# Fitting a nanobody to an aromatic patch on a Listeriaceae DNA-binding protein

The site on this DNA-binding protein from Listeriaceae mixes aromatic rings with acidic side chains and lysines. A binder, here a 126-residue nanobody, faces the problem of covering greasy surface without stranding charged or polar groups away from water.

Target sequence: MNEFQVIKTKGEYEPWWFFEDWQSDIEASFTYTEKTEAMTKYLEMARELVGTYPHHAAKKTVLLATWSEDETQYCEECDDDIQTFHGLILFQNGKVYEPTTEEKVLYFSFLEREIEEST

Starting nanobody: QVQLVETGGGLVQPGGSLRLSCTASGFTLSTYLMRWVRQAPGKGLEWLSGIGALFGYTTYADSVKGRFTISRDNAKNTLYLQMNSLQPDDTAVYFCAADRGGYSPYSVSRRGDTYWGQGTQVTVSS

Co-folded model of the target and the binder:
């Protein structure tokens, strides 16, 4: 049985840095049995997020973070402001979906940034 | 009782390799953001690499990318740093750190949940 999930998050971390208790950051979750429906939903939401927020980065293709420098929240433990991230994830059977090379080229290339944010 | 213990440091010639180990006690290493940080003599802390808790995403500072590899062995509750092509500028005390919450893996900044090892010396000289 195939189960695909599209999960939207809001919180202090990009999805690739999540901890085991990350579910508290979930804003919405959509479940499908058909890959095509799940990918369509993911791409629709990803384009909306990238269009809404001035910054984005993706890791493992389908772990997306988007943000605006204006959206921070004070962290009392840190005595500092923490960036808010709007994330999007595509799961297949509880694991990060791994697009094929063809799928990456055809559907996911708009998530790749021309300037890497690695530092 | 929480403890991180680094081992595997030592003296090595330029171009050589070392593998550092960081063994955790009192907590499950794979549920934390783990990182390697070093301090060269008379210098501040330098972040080197991190590995994410949930998805195991790894990243590296530009100064070590391609030469160092972070990994973990969950069965042994141990974090590793494989260091290749070592140069004299890599001489430092190397620390592992564990963090859970309010943490940037690209930072040396300390937060309330950060645990640190005592460090292991790596010396690269002819």
């Amino acid at each position: 049985m195939n189960e695909f999930q599209v999960i939207k998050t809001k919180g202090e971390y990009e999805p690739w840095w999540f901890f085991e208790d990350w579910q508290s950051d979930i804003e919405a979750s959509f479940t499908y049995t058909e890959k095509t429906e799940a990918m369509t939903k993911y791409l629709e939401m990803a384009r909306e997020l990238v269009g809404t927020y001035p910054h984005h980065a993706a890791k493992k293709t389908v772990l997306l973070a988007t943000w605006s420098e204006d959206e921070t929240q004070y962290c009392e433990e840190c005595d500092d402001d923490i960036q808010t991230f709007h994330g999007l994830i595509l799961f297949q059977n509880g694991k990060v979906y791994e697009p094929t090379t063809e799928e990456k080229v055809l559907y996911f290339s708009f998530l790749e940034r021309e300037i890497e944010e690695s530092t | 009782q929480v403890q991180l213990v680094e081992t595997g440091g030592g003296l090595v010639q330029p171009g050589g390799s070392l593998r550092l180990s960081c063994t955790a006690s009192g907590f499950t290493l794979s549920t934390y953001l783990m990182r390697w940080v070093r301090q060269a003599p008379g210098k501040g802390l330098e972040w080197l690499s991190g590995i994410g808790a949930l998805f195991g995403y790894t990243t590296y500072a530009d100064s070590v990318k391609g030469r160092f590899t972070i990994s973990r062995d969950n069965a042994k509750n141990t974090l590793y740093l494989q260091m290749n092509s070592l140069q004299p500028d890599d001489t430092a005390v190397y620390f592992c750190a564990a963090d859970r919450g309010g943490y940037s893996p690209y930072s040396v900044s300390r937060r309330g949940d950060t645990y640190w090892g005592q460090g292991t010396q790596v010396t690269v000289s002819s």

All structures and binding effects described here are computed predictions, not experimental findings. Numbering runs sequentially along each chain, with no antibody scheme. Every change is in the binder, whose binding loops are CDR1, CDR2 and CDR3, and each variant builds on the best design so far.

## 1. G52D, F55H, G102D

In CDR2, G52 grazes target W16 and W17, while F55 rests against target P15, F18, L63, F91 and V96. In CDR3, the G102 backbone hydrogen-bonds to target Y13. Predicted binding is far weaker than for the start, with no reliable pose. Added polarity near hydrophobic surface may be responsible.

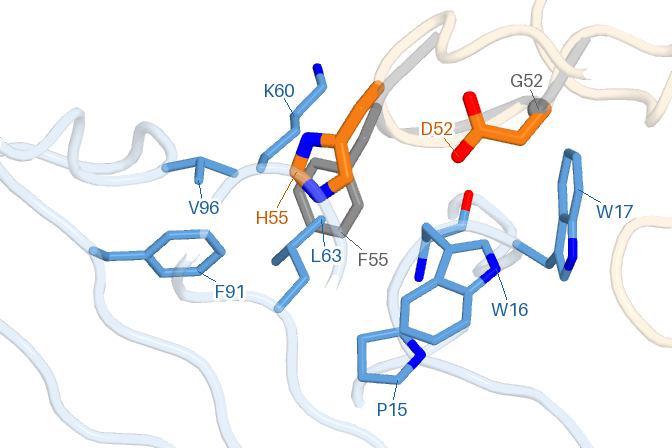
F55H and G52D laid onto the earlier pose near target W16, W17 and F91, with old side chains gray, new ones orange and target residues blue. Only one of the repeated predictions is pictured each time, with dashes for its possible hydrogen bonds; a bond that most other predictions lack is treated as absent in the text.

## 2. Y57W

Y57 in CDR2 lies against target W16, W17 and K59. With tryptophan, the modelled interaction gets much weaker and the binder's placement is uncertain. The double ring is probably too bulky here.

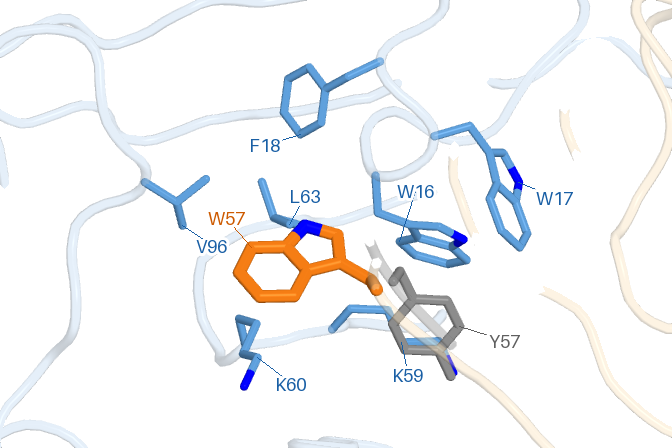
Y57W beside target W16, W17 and K59.

## 3. Y103L, P105V, Y106F

In CDR3, Y103 brushes target Y13, while P105 and Y106 meet target W17. This variant is predicted to bind far more weakly. Without a dependable structure, the three effects cannot be separated.

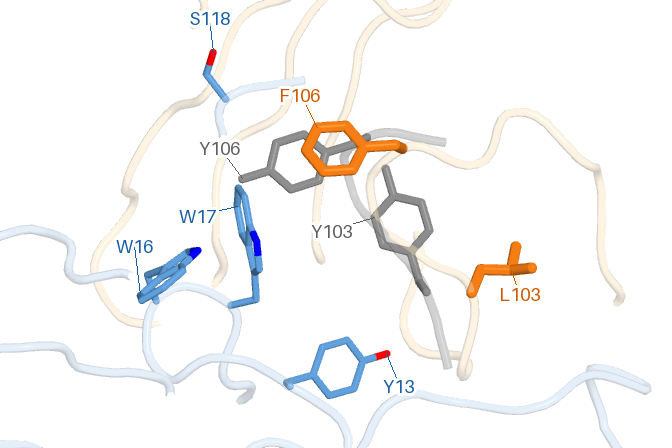
Y103L and Y106F laid onto the earlier pose near target Y13, W16 and W17.

## 4. L33F, L54N, R100L

L33 in CDR1 touches target W17 and F19, and L54 in CDR2 covers target F18, F19 and W22. R100 in CDR3 meets target F19 and forms a salt bridge with E20. Predicted binding weakens sharply, leaving no trustworthy pose. Losing both a greasy contact and a charge pair could explain it, as could crowding at position 33.

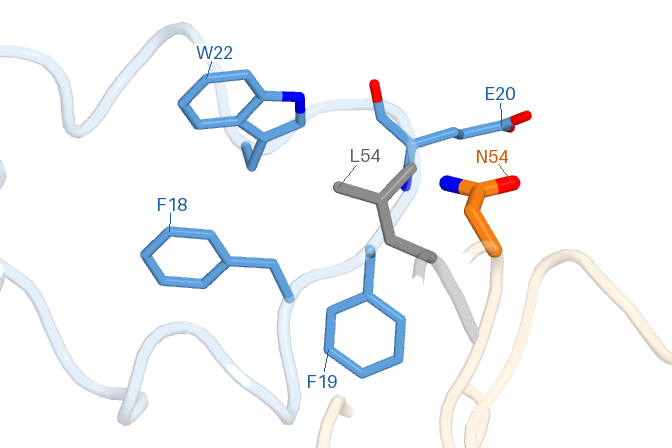
L54N laid onto the earlier pose near target F18, F19, E20 and W22.

## 5. T31S, L54V, Y103G

T31 in CDR1 leans on target E20, L54 on target F18, F19 and W22, and Y103 only lightly on target Y13. The modelled interaction gets stronger, and all three changes carry forward.

V54 keeps leucine's contacts, including a backbone hydrogen bond with target F18, and binder F55 gains target W22. S31 only skims the target, as does G103. Trimming side chains may let the loops settle, though no single change can take the credit.

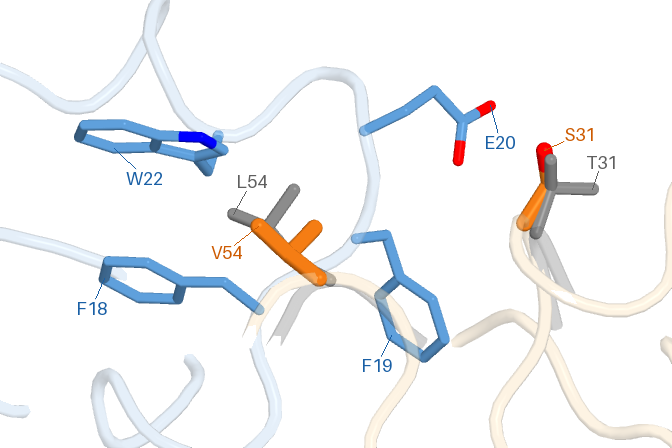
L54V and T31S beside target F18, F19, E20 and W22.

## 6. G52Y

Binder G52 sits at the edge of target W16 and W17. Tyrosine makes predicted binding much weaker, and no convincing complex forms. There may be no room for a ring beside the tryptophans.

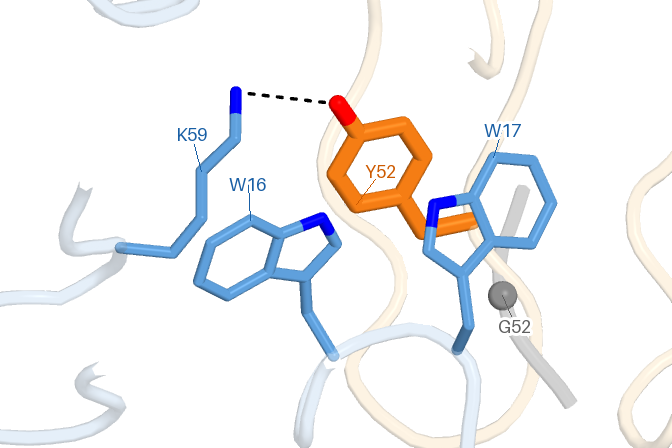
G52Y beside target W16, W17 and K59.

## 7. V54I, Y57F

V54 contacts target F18, F19 and W22, and Y57 contacts target W16, W17 and K59. The variant is predicted to bind more weakly. Both replacements keep those partners and I54 adds target E20, but binder F55 loses target W22. Either a nudge from isoleucine or the missing hydroxyl could be the cost.

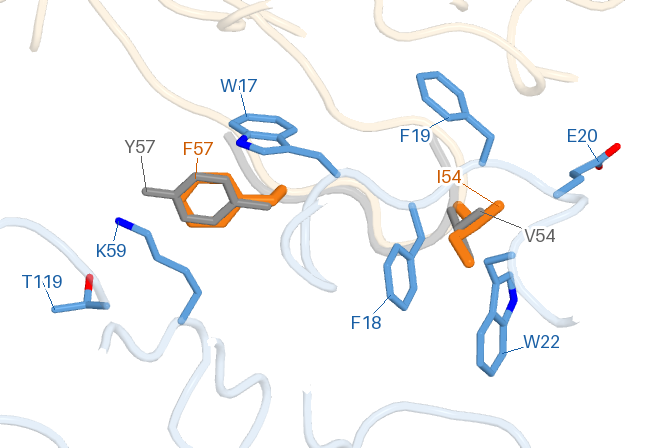
V54I and Y57F beside target W17, F18, F19, W22 and K59.

## 8. L33Y, Y57W, Y106M

Binder L33, Y57 and Y106 each approach target W17 from a different loop. The modelled interaction gets far weaker, without a credible pose. Y57W was damaging alone, so this says little about the other two changes.

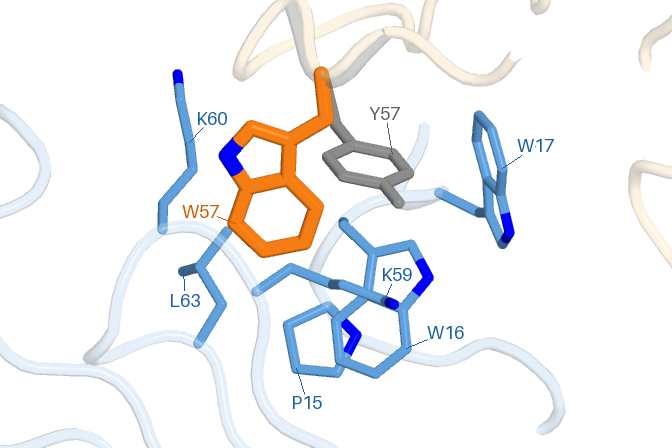
Y57W laid onto the earlier pose near target W16, W17 and K59.

## 9. G52I

G52 makes only glancing contact with target W16 and W17. Predicted binding is much weaker with isoleucine, and the pose is unresolved. Since aromatic and aliphatic replacements both fare badly, the position probably needs glycine's small size or backbone freedom.

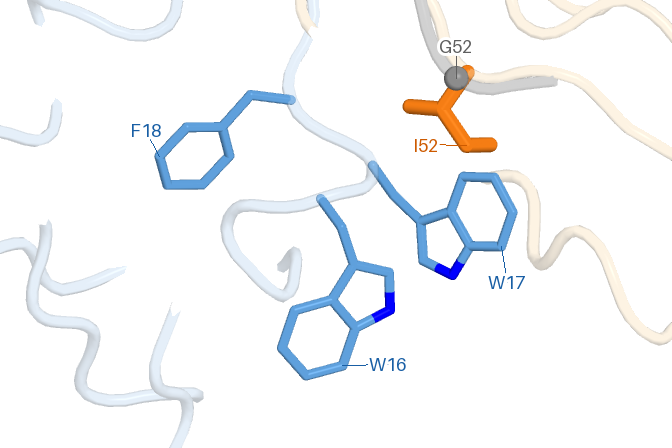
G52I laid onto the earlier pose near target W16, W17 and F18.

## 10. S31N, F55Y, Y57F

S31 skims target F19 and E20, and Y57 meets target W16, W17 and K59. F55 occupies a hydrophobic pocket of target P15, F18, W22, L63, I89, F91 and V96. Together the changes weaken predicted binding.

Y55 hydrogen-bonds to target W22 but retains packing only with F91. F57 shifts toward target K60, L63 and V96, binder V54 loses target W22, and N31 stays peripheral. The new hydroxyl plausibly unseats ring 55, although its effect is not isolated.

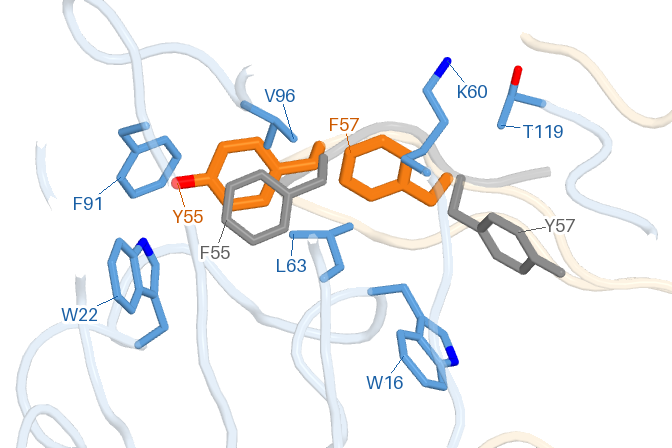
F55Y and Y57F beside target W16, W22, L63 and F91.

## 11. F55L, G56N, G101E

F55 fills the target pocket, while G56 brushes target K60 and G101 brushes target Y13 and F19. The result is predicted to bind far more weakly, with no settled pose. Leucine may underfill the pocket, or side chains may not fit where the glycines were.

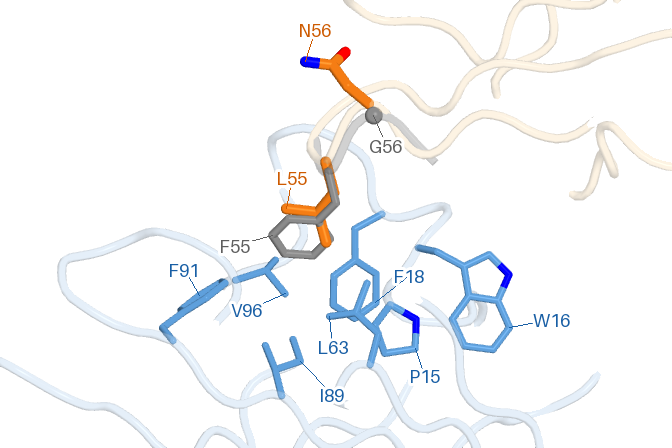
F55L and G56N beside target P15, F18, L63 and F91.

## 12. F55S, R100K, P105A

F55 sits in the pocket, R100 engages target F19 and E20, and P105 touches target W17. The modelled interaction weakens greatly, and no reliable contacts can be read. Swapping a buried ring for small, polar serine is a likely cause, but an unproven one.

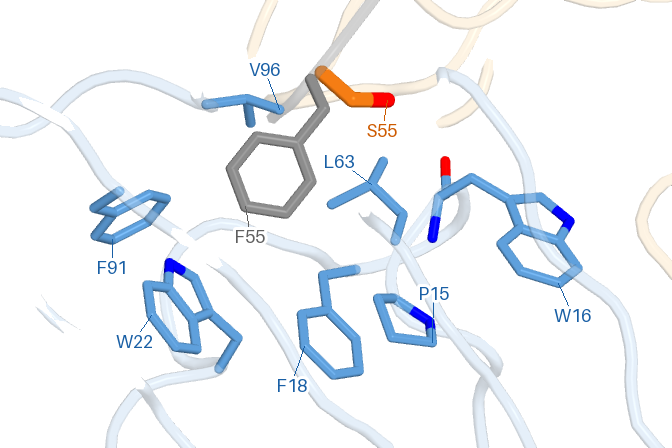
F55S laid onto the earlier pose near target P15, F18, W22 and F91.

## 13. P105A

Binder P105, against target W17, now changes alone. Predicted binding is stronger, and alanine is kept. A105 reaches target Y13 as well as W17, perhaps because removing proline's ring lets CDR3 adjust. The loss in variant 12 therefore probably came from its other changes.

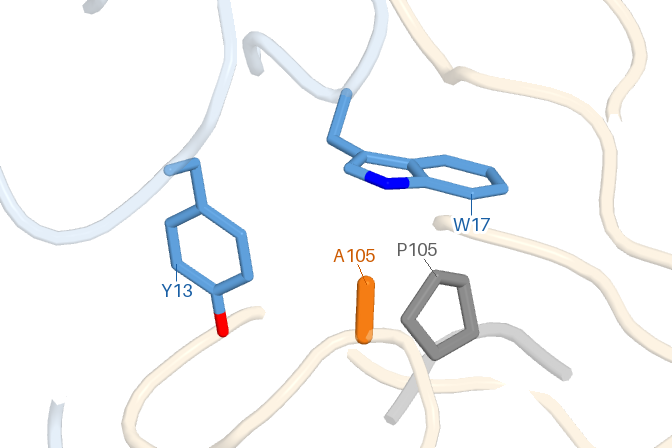
P105A beside target Y13 and W17.

## 14. I51F

I51 in CDR2 has only marginal contact with target W17. With phenylalanine, the modelled interaction gets weaker. F51 remains marginal, and although binder F55 gains target I89, Y57 loses target V96 and T59 loses its hydrogen bond to target K59. The extra bulk seems to shift the loop.

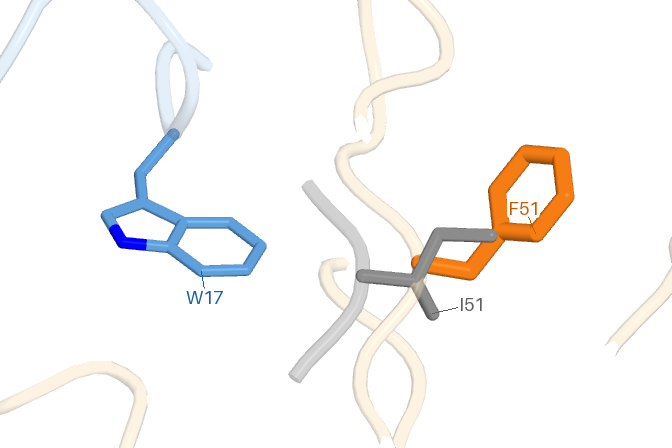
I51F beside target W17.

## 15. D99S

D99 in CDR3 just reaches target F19. The serine variant is predicted to bind more tightly and becomes the best design so far. The contacts do not explain this: S99 is equally peripheral, and binder V54 loses target W22. Removing a negative charge may ease repulsion from the acidic target.

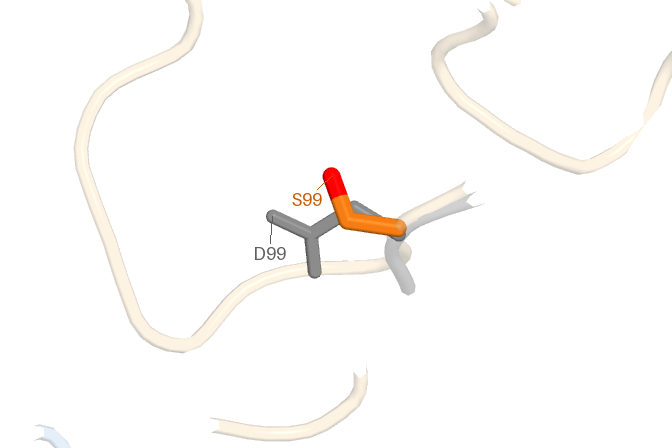
D99S, with no target residue close enough to be drawn.

## 16. Y57F, G103Y, Y106R

Y57 now spans target W16, K59, K60, L63 and V96. The G103 backbone hydrogen-bonds to target Y13, and Y106 both presses against and hydrogen-bonds to target W17. Predicted binding becomes far weaker.

F57 contacts target W16, W17 and K59, but Y103 finds no steady partner and R106 merely grazes target T119. Binder W47 loses target W17, and binder T58 and T59 lose hydrogen bonds to target K59. Both loops appear to be dislodged.

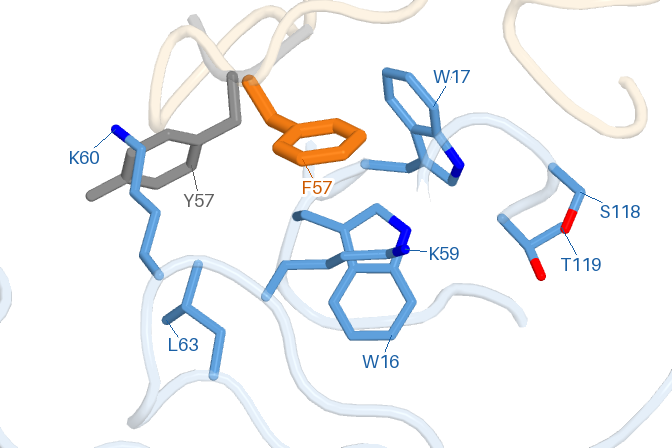
Y57F beside target W16, W17, K59 and K60.

## 17. L29I

L29 in CDR1 has no lasting contact with the target. Predicted binding is essentially unchanged, and the change is not adopted. I29 also stays off the interface, which probably explains the indifference.

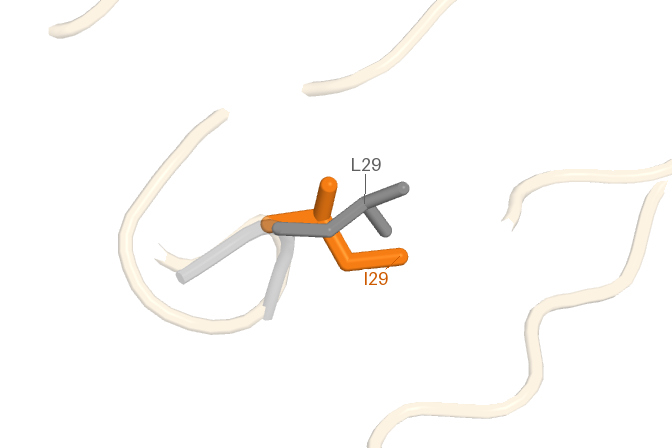
L29I, with no target residue close enough to be drawn.

## 18. L29I, V54L

L29 lies away from the interface, while V54 touches target F18, F19 and E20. The modelled interaction gets stronger, and both changes stay.

L54 keeps the backbone bond with target F18 and trades target E20 for W22, although binder F55 loses target F18. Since L29I alone was neutral, leucine's longer reach probably supplies the gain. Variant 5 may thus have improved despite L54V, or the preference may depend on the intervening changes.

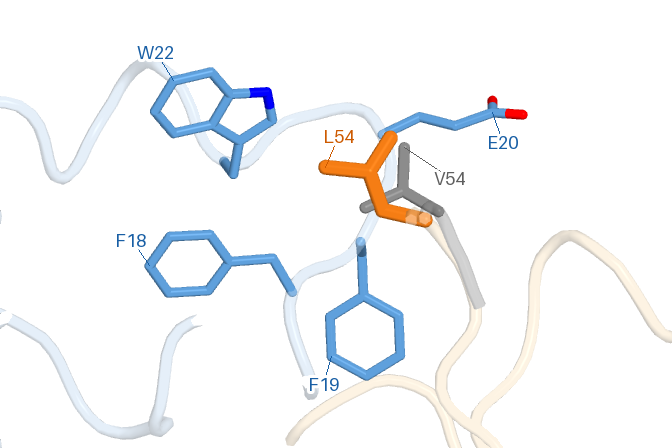
V54L beside target F18, F19, E20 and W22.

## The resulting design

Variant 18 is the best overall and is predicted to bind far more tightly than the start. It carries L29I, T31S, D99S, Y103G and P105A, with leucine restored at position 54.

Final nanobody: QVQLVETGGGLVQPGGSLRLSCTASGFTISSYLMRWVRQAPGKGLEWLSGIGALFGYTTYADSVKGRFTISRDNAKNTLYLQMNSLQPDDTAVYFCAASRGGGSAYSVSRRGDTYWGQGTQVTVSS

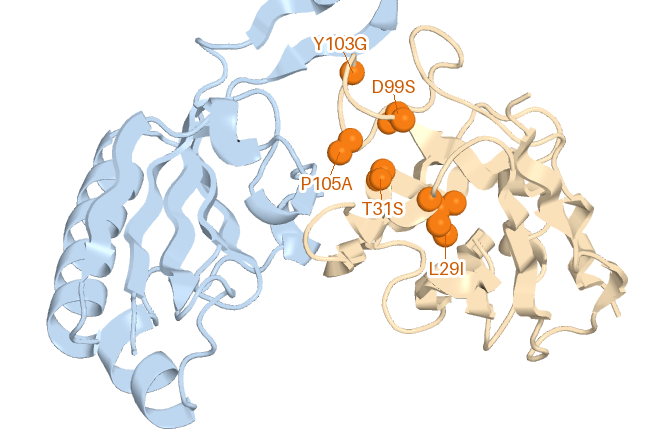
The final complex, with the target pale blue, the binder pale orange and side chains that differ from the start as orange spheres.

## What this target wants

The predictions favor a closely fitted, hydrophobic CDR2. Binder L54 covers target F18, F19 and W22, F55 lies against target P15, F91 and V96, and Y57 spans target W16, K59 and their neighbors. Glycine is preferred at binder position 52, and isoleucine over phenylalanine at 51. Every variant replacing F55 or Y57 fares worse, though only Y57W is tested alone.

Target W17 is the other focus, surrounded by binder L33, framework W47, T59, A105 and Y106, whose tyrosine offers both packing and a hydrogen bond. Binder L33, A53 and R100 help cover target F19. In CDR3, the predictions favor small, neutral residues: serine at 99, alanine at 105 and, less certainly, glycine at 103, whose backbone bonds to target Y13. They argue against extra bulk at binder positions 51, 52 and 57 and, more tentatively, against polar side chains in the pocket that holds F55.